Reshaping a nanobody against an eL8-family protein

The target is a Bacillota protein containing a ribosomal protein eL8/eL30/eS12/Gadd45 domain. The site used by the binder, a nanobody, combines strands rich in aromatic residues, the end of the last helix and the tail that follows it.

Target sequence: MSKRDKVLSLIGLAMKAGKCVSGETMTESETKSGKAKFVIVAGDASENTKKKFGDMCKFYKVPFCFYGDKDTLGHAMGKEFRASLAILDEGFADGIQRELKNREDIA

Starting nanobody: EVQVVESGGGLVQPGGSLRLSCAASGFTFNSDFVIIGWYRQAPGNQHERVAIILANGDTKYPDSVKGRFTISRDNAKNTGYLQMNSLKSEDTAVYYCAAKDWIGGPDPYWGQGTQVTVSS

Predicted starting complex, target first:
């Protein structure tokens, strides 16, 4: 627990609070509807998936990042592999973005 | 195309100073999620991170350079910097800039390196 990933922890808390959806269809739907406040795409998602969500989030002006991998994102939410997810709450979205700004892992 | 390019290396005497630059093109530092690091590698050694500036503005240095090296950035100029003071012969290495934007993609961008030689 001393090396717990705070971004993954916040994703898990958002899921438990009913403020997170996952999967390509739901993430896309919530991004287009304006309910998504932050989108996360797995670092090992396919190039097509990364381009799709990157372009979509830029068009709809939803903040997003590439983070983790499908396995770790899925486990953070109590699910199997997940290539994408949307955070539906500004508080959780702000918290996640703040934790990303604290990260020092480049390589 | 995205790239970062280092400049400012050269030959300097012990006790001298150099300022390295890391210029980004095709990649902007106007994102609040950009991280910049400086690494070095001397012949026969593994590479070592000598400075990092986080997206929140915090900086970190290993003990070997703390107090002598200062990392900074100018987001308007799309450029990172490494000020190296009180240089020692053991600072001789090729210095590399790396930049990552959490919003721009999963992988960092590395420069080609600039040689710093500290010799009397």
């Amino acid at each position: 627990m001393s090396k717990r990933d705070k971004v993954l922890s916040l994703i898990g808390l958002a899921m438990k609070a009913g403020k997170c959806v996952s999967g390509e269809t739901m993430t896309e739907s919530e991004t287009k509807s304006g309910k998504a406040k932050f989108v996360i795409v797995a670092g090992d998602a396919s190039e097509n998936t990364k381009k799709k969500f990157g372009d979509m989030c830029k068009f709809y002006k939803v903040p997003f990042c590439f983070y983790g991998d499908k396995d770790t994102l899925g486990h953070a939410m109590g699910k199997e592999f997940r290539a994408s997810l949307a955070i539906l709450d500004e508080g959780f979205a702000d918290g996640i973005q703040r934790e990303l700004k604290n990260r020092e892992d480049i390589a | 195309e995205v790239q970062v390019v280092e400049s400012g290396g050269g030959l300097v005497q012990p006790g001298g100073s150099l300022r390295l630059s890391c210029a980004a093109s095709g990649f902007t530092f106007n994102s609040d999620f950009v991280i910049i690091g400086w690494y070095r590698q001397a012949p026969g050694n593994q590479h070592e991170r000598v400075a990092i500036i986080l997206a929140n503005g915090d900086t970190k240095y290993p003990d070997s350079v703390k107090g002598r090296f200062t990392i900074s950035r100018d987001n308007a100029k799309n450029t990172g910097y490494l000020q190296m003071n009180s240089l020692k012969s053991e600072d001789t290495a090729v210095y590399y800039c790396a930049a990552k934007d959490w919003i721009g993609g999963p992988d960092p961008y590395w420069g080609q390196g600039t040689q710093v030689t500290v010799s009397s």

Every structure and outcome here is computed, so even believable effects on binding remain unmeasured predictions. Numbering runs sequentially along each chain, without an antibody scheme.

At the start, the binder's CDR1 loop lies against target Q97, L100 and K101, and CDR2 meets the target around N102 and E104. CDR3 reaches from target F64 and F66 to I106 in the tail. Each mutant is made from the baseline, the best design so far, and its substitutions are dropped unless it improves on that design.

What do D32->Q, K100->L and W102->Y do together? Binder D32 grazes target K101, and binder K100 rests on target I106. Binder W102 shares a backbone hydrogen bond with target F66 and touches target Y67, L100, R103 and D105.

Result: Computed binding goes down. The mutant has no reliable modelled position on the target, so contacts cannot explain the loss.

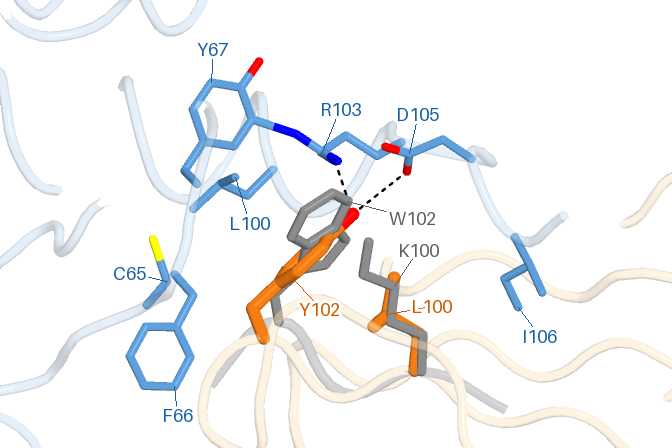
W102->Y and K100->L near target F66, Y67, D105 and I106, with old side chains gray, new ones orange and target residues blue. The close-ups each come from a single predicted structure, whose polar contacts are dashed; the discussion ignores those that don't recur across predictions.

How does the design respond to W102->I, I103->K and G104->K? These CDR3 positions follow the target's strand, with binder I103 against target F64 and binder G104 just reaching target F66.

Result: Predicted affinity is lower, and the placement is uncertain. Losing a ring while adding positive charges may suit this hydrophobic strand poorly, though the effects cannot be separated.

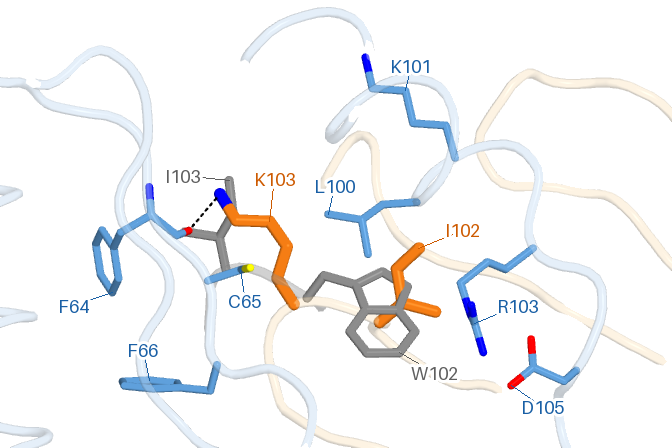
W102->I and I103->K beside target F64, C65 and F66.

What follows from L54->I, K100->Y and P106->L? Binder L54 lies against target N102 and E104, while binder K100 and P106 meet target I106 and F66, respectively.

Result: Computed binding drops sharply, with no dependable model of the complex. Adding a bulky ring and removing a rigid proline might reshape CDR3.

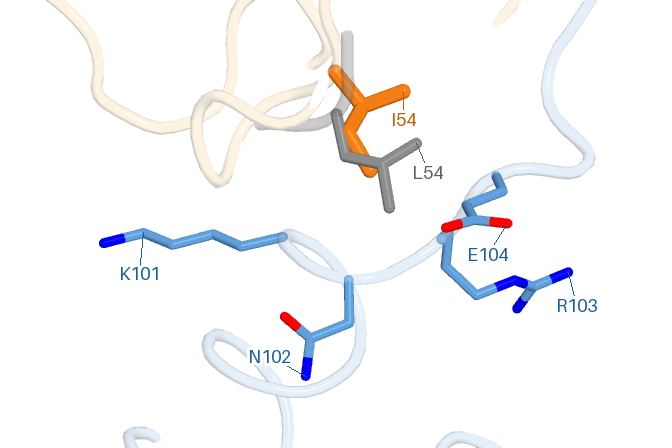
L54->I beside target K101, N102, R103 and E104.

What happens with F33->Y, I52->R and A55->S? Binder F33 sits on target Q97, L100 and K101. Binder I52 contacts target E104 and I106, and binder A55 touches target K101.

Result: Predicted affinity is much lower, and no clear arrangement emerges. Each substitution makes a nonpolar contact residue more polar, which probably raises the cost of burying it.

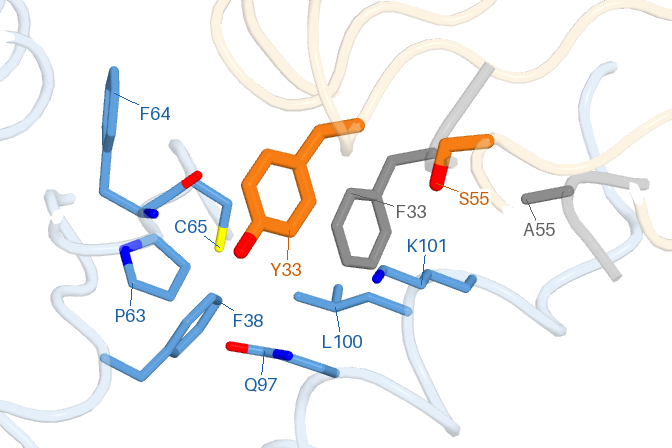
F33->Y and A55->S near target F38, Q97, L100 and K101.

How do F33->W, I35->P and W102->F fare? Binder F33 covers the target helix, binder I35 touches target I106, and binder W102 spans strand and tail.

Result: Computed binding falls a long way, and the nanobody cannot be placed reliably. Tryptophan may crowd the helix, while proline, lacking a backbone NH, may disturb the nanobody's fold.

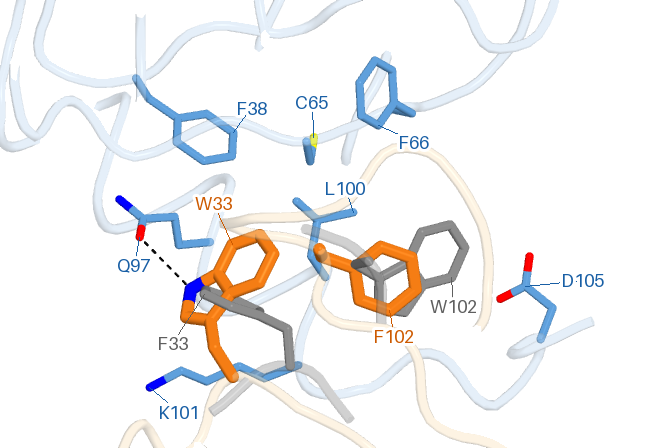
W102->F and F33->W among target F38, F66, L100 and K101.

What is the effect of K100->L, I103->R and G105->Q? Binder K100 and I103 lean on target I106 and F64, respectively, and binder G105 brushes target F66.

Result: The mutant has far lower predicted affinity and no trustworthy pose. A charged arginine beside target F64 is a possible cause, but it is not tested alone.

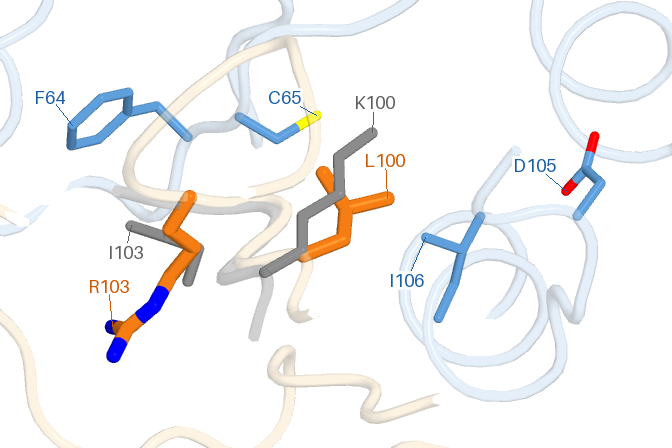
I103->R and K100->L near target F64, C65, D105 and I106.

What about G37->L, K100->N and W102->S? Binder G37 lies at the edge of target I106, binder K100 contacts it directly, and binder W102 fills the space by target Y67 and L100.

Result: Computed binding goes down steeply, leaving the new contacts uncertain. Small polar side chains probably leave hydrophobic surface uncovered, and leucine may not fit where glycine sits.

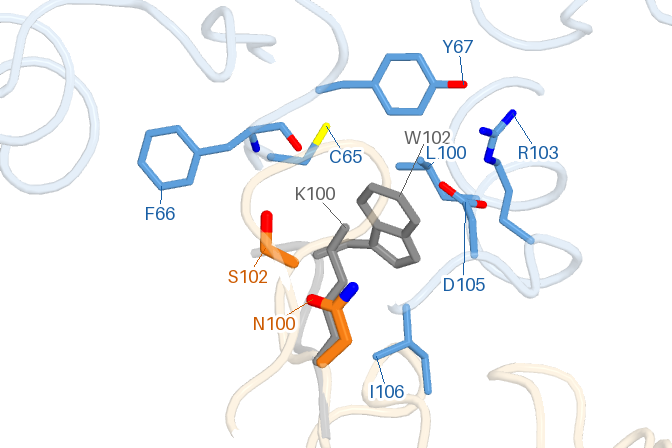
W102->S and K100->N, laid onto the baseline pose, near target F66, Y67, L100 and I106.

Where do I35->V, W102->Q and G105->Q lead? Binder I35 meets target I106, while binder W102 bonds to the backbone of target F66, a residue that binder G105 skims.

Result: Predicted affinity is lower. Binder V35 still reaches target I106, but binder Q102 loses the backbone bond and keeps only faint contacts, and Q105 has no lasting partner. Binder Y39 gains a hydrogen bond to the tail's backbone as R49 loses one. The missing ring at 102 seems the likeliest cause.

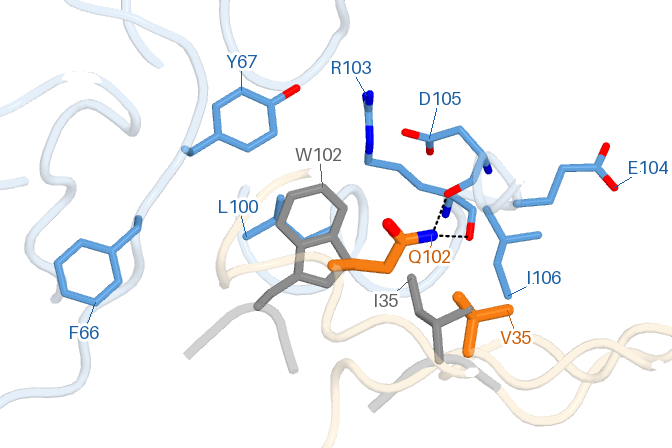
W102->Q and I35->V near target F66, L100, R103 and I106.

What comes of K100->L, W102->Y and I103->M? Binder K100 touches target I106, binder W102 bridges target Y67 and D105, and binder I103 rests on target F64.

Result: Computed binding goes up, and all three substitutions enter the baseline. Binder L100 contacts target D105 and I106. Binder Y102 keeps the backbone bond to target F66 and adds a hydrogen bond to target D105, while binder M103 stays on target F64. Along the tail, binder Y39 gains contacts as R49, I52 and W110 give some up. The first mutant also carries K100->L and W102->Y, so flexible methionine may help that pair settle, although the mutants differ at position 32 too.

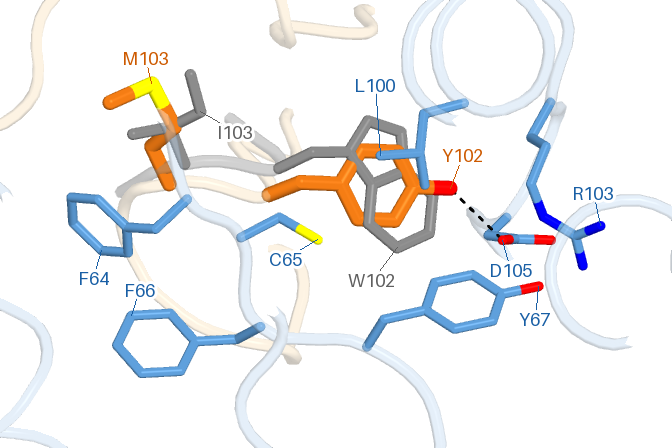
W102->Y and I103->M beside target F64, F66, Y67 and D105.

How does this baseline take F33->I, Y102->P and M103->I? Binder F33 now touches target F38 as well as the helix, and binder Y102 and M103 line the strand.

Result: Predicted affinity is far lower, with no convincing placement. Proline cannot donate a backbone hydrogen bond and may break the pairing with target F66. Losing both aromatic rings probably adds to the cost.

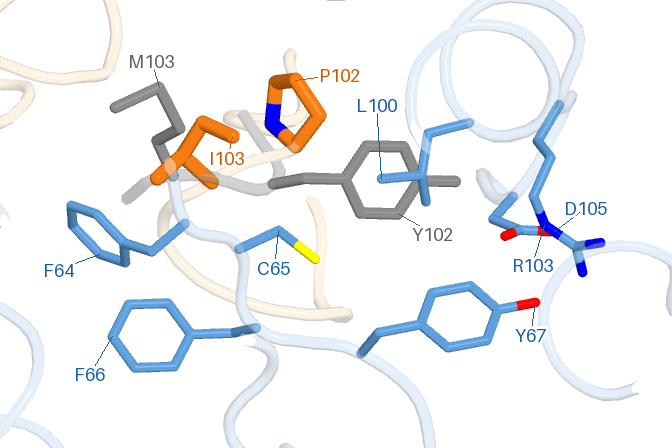
Y102->P and M103->I, laid onto the baseline pose, near target F64, F66 and Y67.

What changes with D32->E, F33->D and A98->Y? Binder D32 grazes target K101, binder F33 nestles by target F38 and L100, and binder A98 touches target I106.

Result: Computed binding goes down heavily, and the complex is poorly defined. Aspartate is probably costly in a hydrophobic patch, and tyrosine may overfill alanine's space.

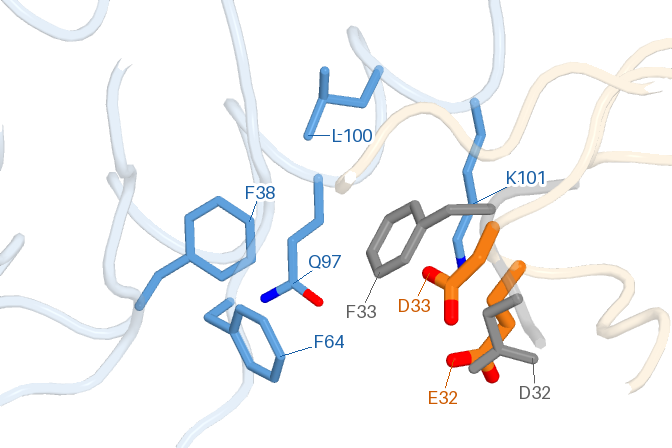
F33->D and D32->E, laid onto the baseline pose, near target F38, L100 and K101.

What do L100->K, Y102->W and P106->Y bring? Binder L100 contacts target D105 and I106, binder Y102 hydrogen-bonds to target F66 and D105, and binder P106 rests on target G43.

Result: Predicted affinity is lower. Binder W102 makes broad contact without those hydrogen bonds, K100 only brushes target D105, and binder Y106 skims target K58 and F66. Binder Y39 loses the tail, suggesting a looser overall fit.

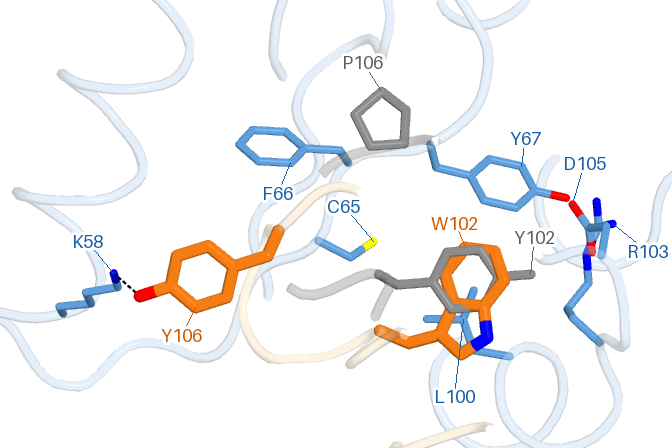
Y102->W and P106->Y near target K58, F66, Y67 and D105.

And what of L100->K, Y102->Q and M103->L? The outgoing binder residues lie against target I106, Y67 and F64, respectively.

Result: Computed binding goes down despite new polar contacts. Binder K100 forms a salt bridge with target D105, and binder Q102 bonds to the backbone of target R103. Binder L103 takes over the backbone bond to target F66 and touches target F38 and C65. The loop appears to slip, and the new bonds may not repay the lost hydrophobic contact.

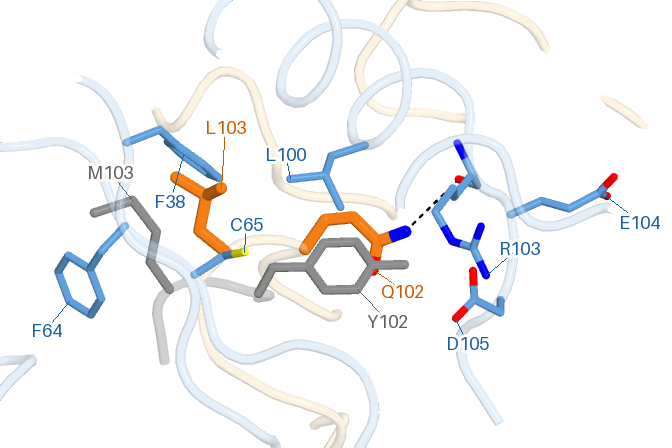
Y102->Q and M103->L near target F38, C65, R103 and D105.

How do D32->N, F33->Q and G104->Y affect the design? Binder F33 lies between target F38 and the helix, while binder D32 and G104 lightly touch target K101 and F66, respectively.

Result: This mutant's predicted affinity is lower. Binder N32 gains a backbone hydrogen bond to target K101, but Q33 finds no stable contact and Y104 stays peripheral. Binder R49 loses its salt bridge and N56 its backbone bond. Removing the ring at 33 may unseat the neighbouring interface.

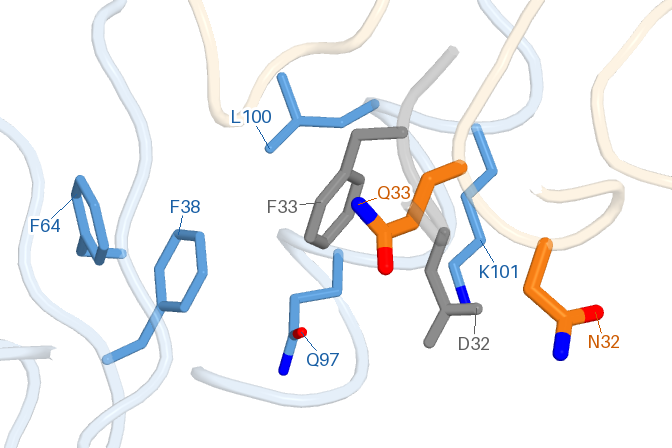
F33->Q and D32->N beside target F38, Q97, L100 and K101.

What happens with L100->K, Y102->W and M103->L? Binder L100 meets the tail, Y102 bonds to target F66 and D105, and binder M103 covers target F64.

Result: Computed binding declines. Binder W102 contacts the target without either bond, and K100 and L103 make only glancing contact. Gains at binder R49, I52 and P106 apparently fail to offset this and the loss of Y39's hold on the tail.

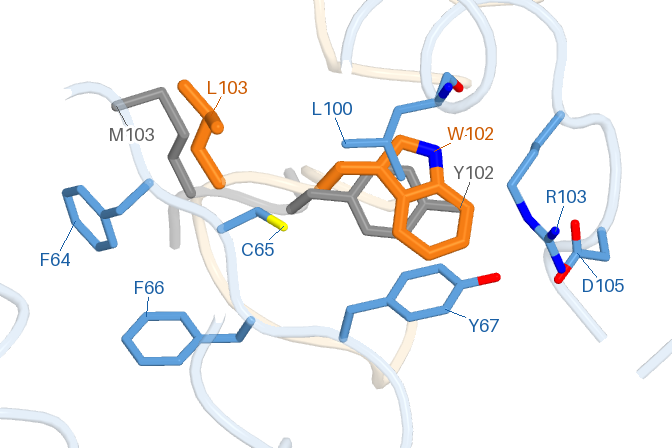
Y102->W and M103->L beside target F64, F66, Y67 and D105.

What follows from D32->Q, G104->K and P108->A? Binder D32 and G104 just reach target K101 and F66, respectively, and binder P108 rests on target I106.

Result: Predicted affinity is higher, and all three substitutions are carried forward. Binder Q32 lies along target K101 and hydrogen-bonds to it, while binder K104 and A108 hardly touch the target. Binder I35 and Y102 gain contact with target R103, and binder I52 with target I106, as packing against target D105 and A107 recedes. Glutamine's longer reach may help, but its presence in the first mutant suggests that context matters.

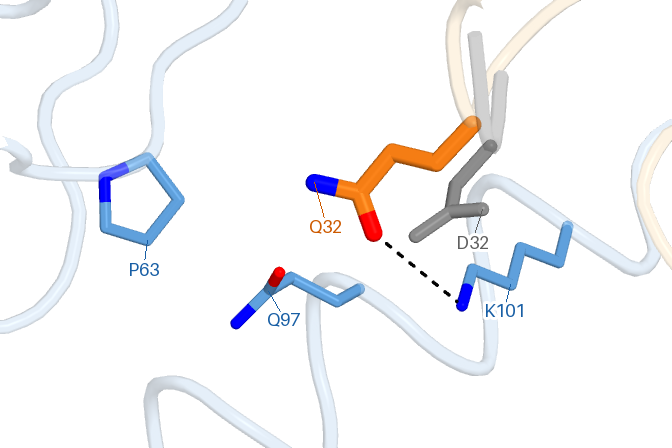
D32->Q beside target P63, Q97 and K101.

How do I35->Y, Y102->F and A108->S fare? Binder I35 contacts target R103 and I106, and binder A108 grazes the latter. Binder Y102 now hydrogen-bonds to target R103 as well as F66.

Result: Computed binding goes far down, and no reliable pose emerges. Phenylalanine lacks tyrosine's hydrogen-bonding hydroxyl, and a ring at 35 may crowd the tail. Either could contribute.

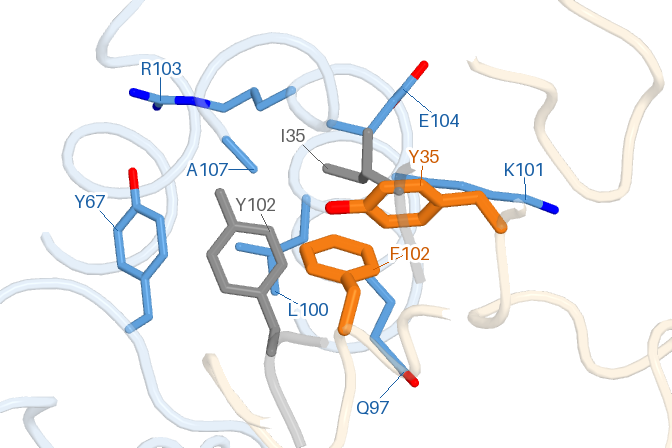
Y102->F and I35->Y near target Y67, L100, R103 and E104.

What is the effect of N30->D, T59->I and G105->Q? Binder N30 in CDR1 and T59 in CDR2 have no consistent target contact, and binder G105 brushes target F66.

Result: Computed binding goes up, and the baseline takes all three substitutions. Binder D30 and I59 remain off the interface and Q105 stays marginal, so their contacts do not explain the gain. Elsewhere, binder F33, Y39 and P106 pick up target C65, A107 and F66, respectively, which may reflect an indirect adjustment.

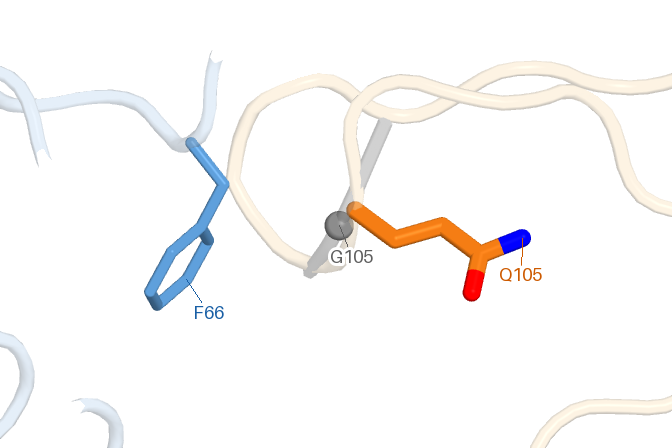
G105->Q beside target F66.

This last mutant is the best design, with much higher predicted affinity than the start and a confidently modelled interface. It carries N30->D, D32->Q, T59->I, K100->L, W102->Y, I103->M, G104->K, G105->Q and P108->A.

Final nanobody: EVQVVESGGGLVQPGGSLRLSCAASGFTFDSQFVIIGWYRQAPGNQHERVAIILANGDIKYPDSVKGRFTISRDNAKNTGYLQMNSLKSEDTAVYYCAALDYMKQPDAYWGQGTQVTVSS

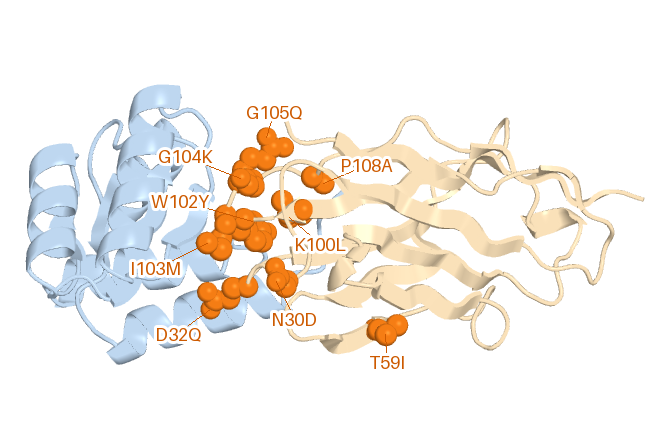
The whole final complex, with the target pale blue, the binder pale orange and side chains that differ from the start as orange spheres.

For this target, the predictions favor aromatic anchors: phenylalanine at binder 33 against target F38 and the helix, and tyrosine at binder 102, paired through its backbone with target F66. They favor flexible, nonpolar methionine at binder 103 against target F64, and binder I35, Y39, I52 and L100 around target I106. Polar partners complete the site, with binder Q32 and N56 bonding to the helix end and binder R49 and K60 forming salt bridges with target E104.

Because substitutions come in groups, preferences at single positions remain inferences. With that caution, the predictions favor keeping the ring at binder 33 and the ring and hydroxyl at 102, while avoiding positive charge at 103, proline at 35 or 102, and bulkier replacements at 35, 37, 98 or 106.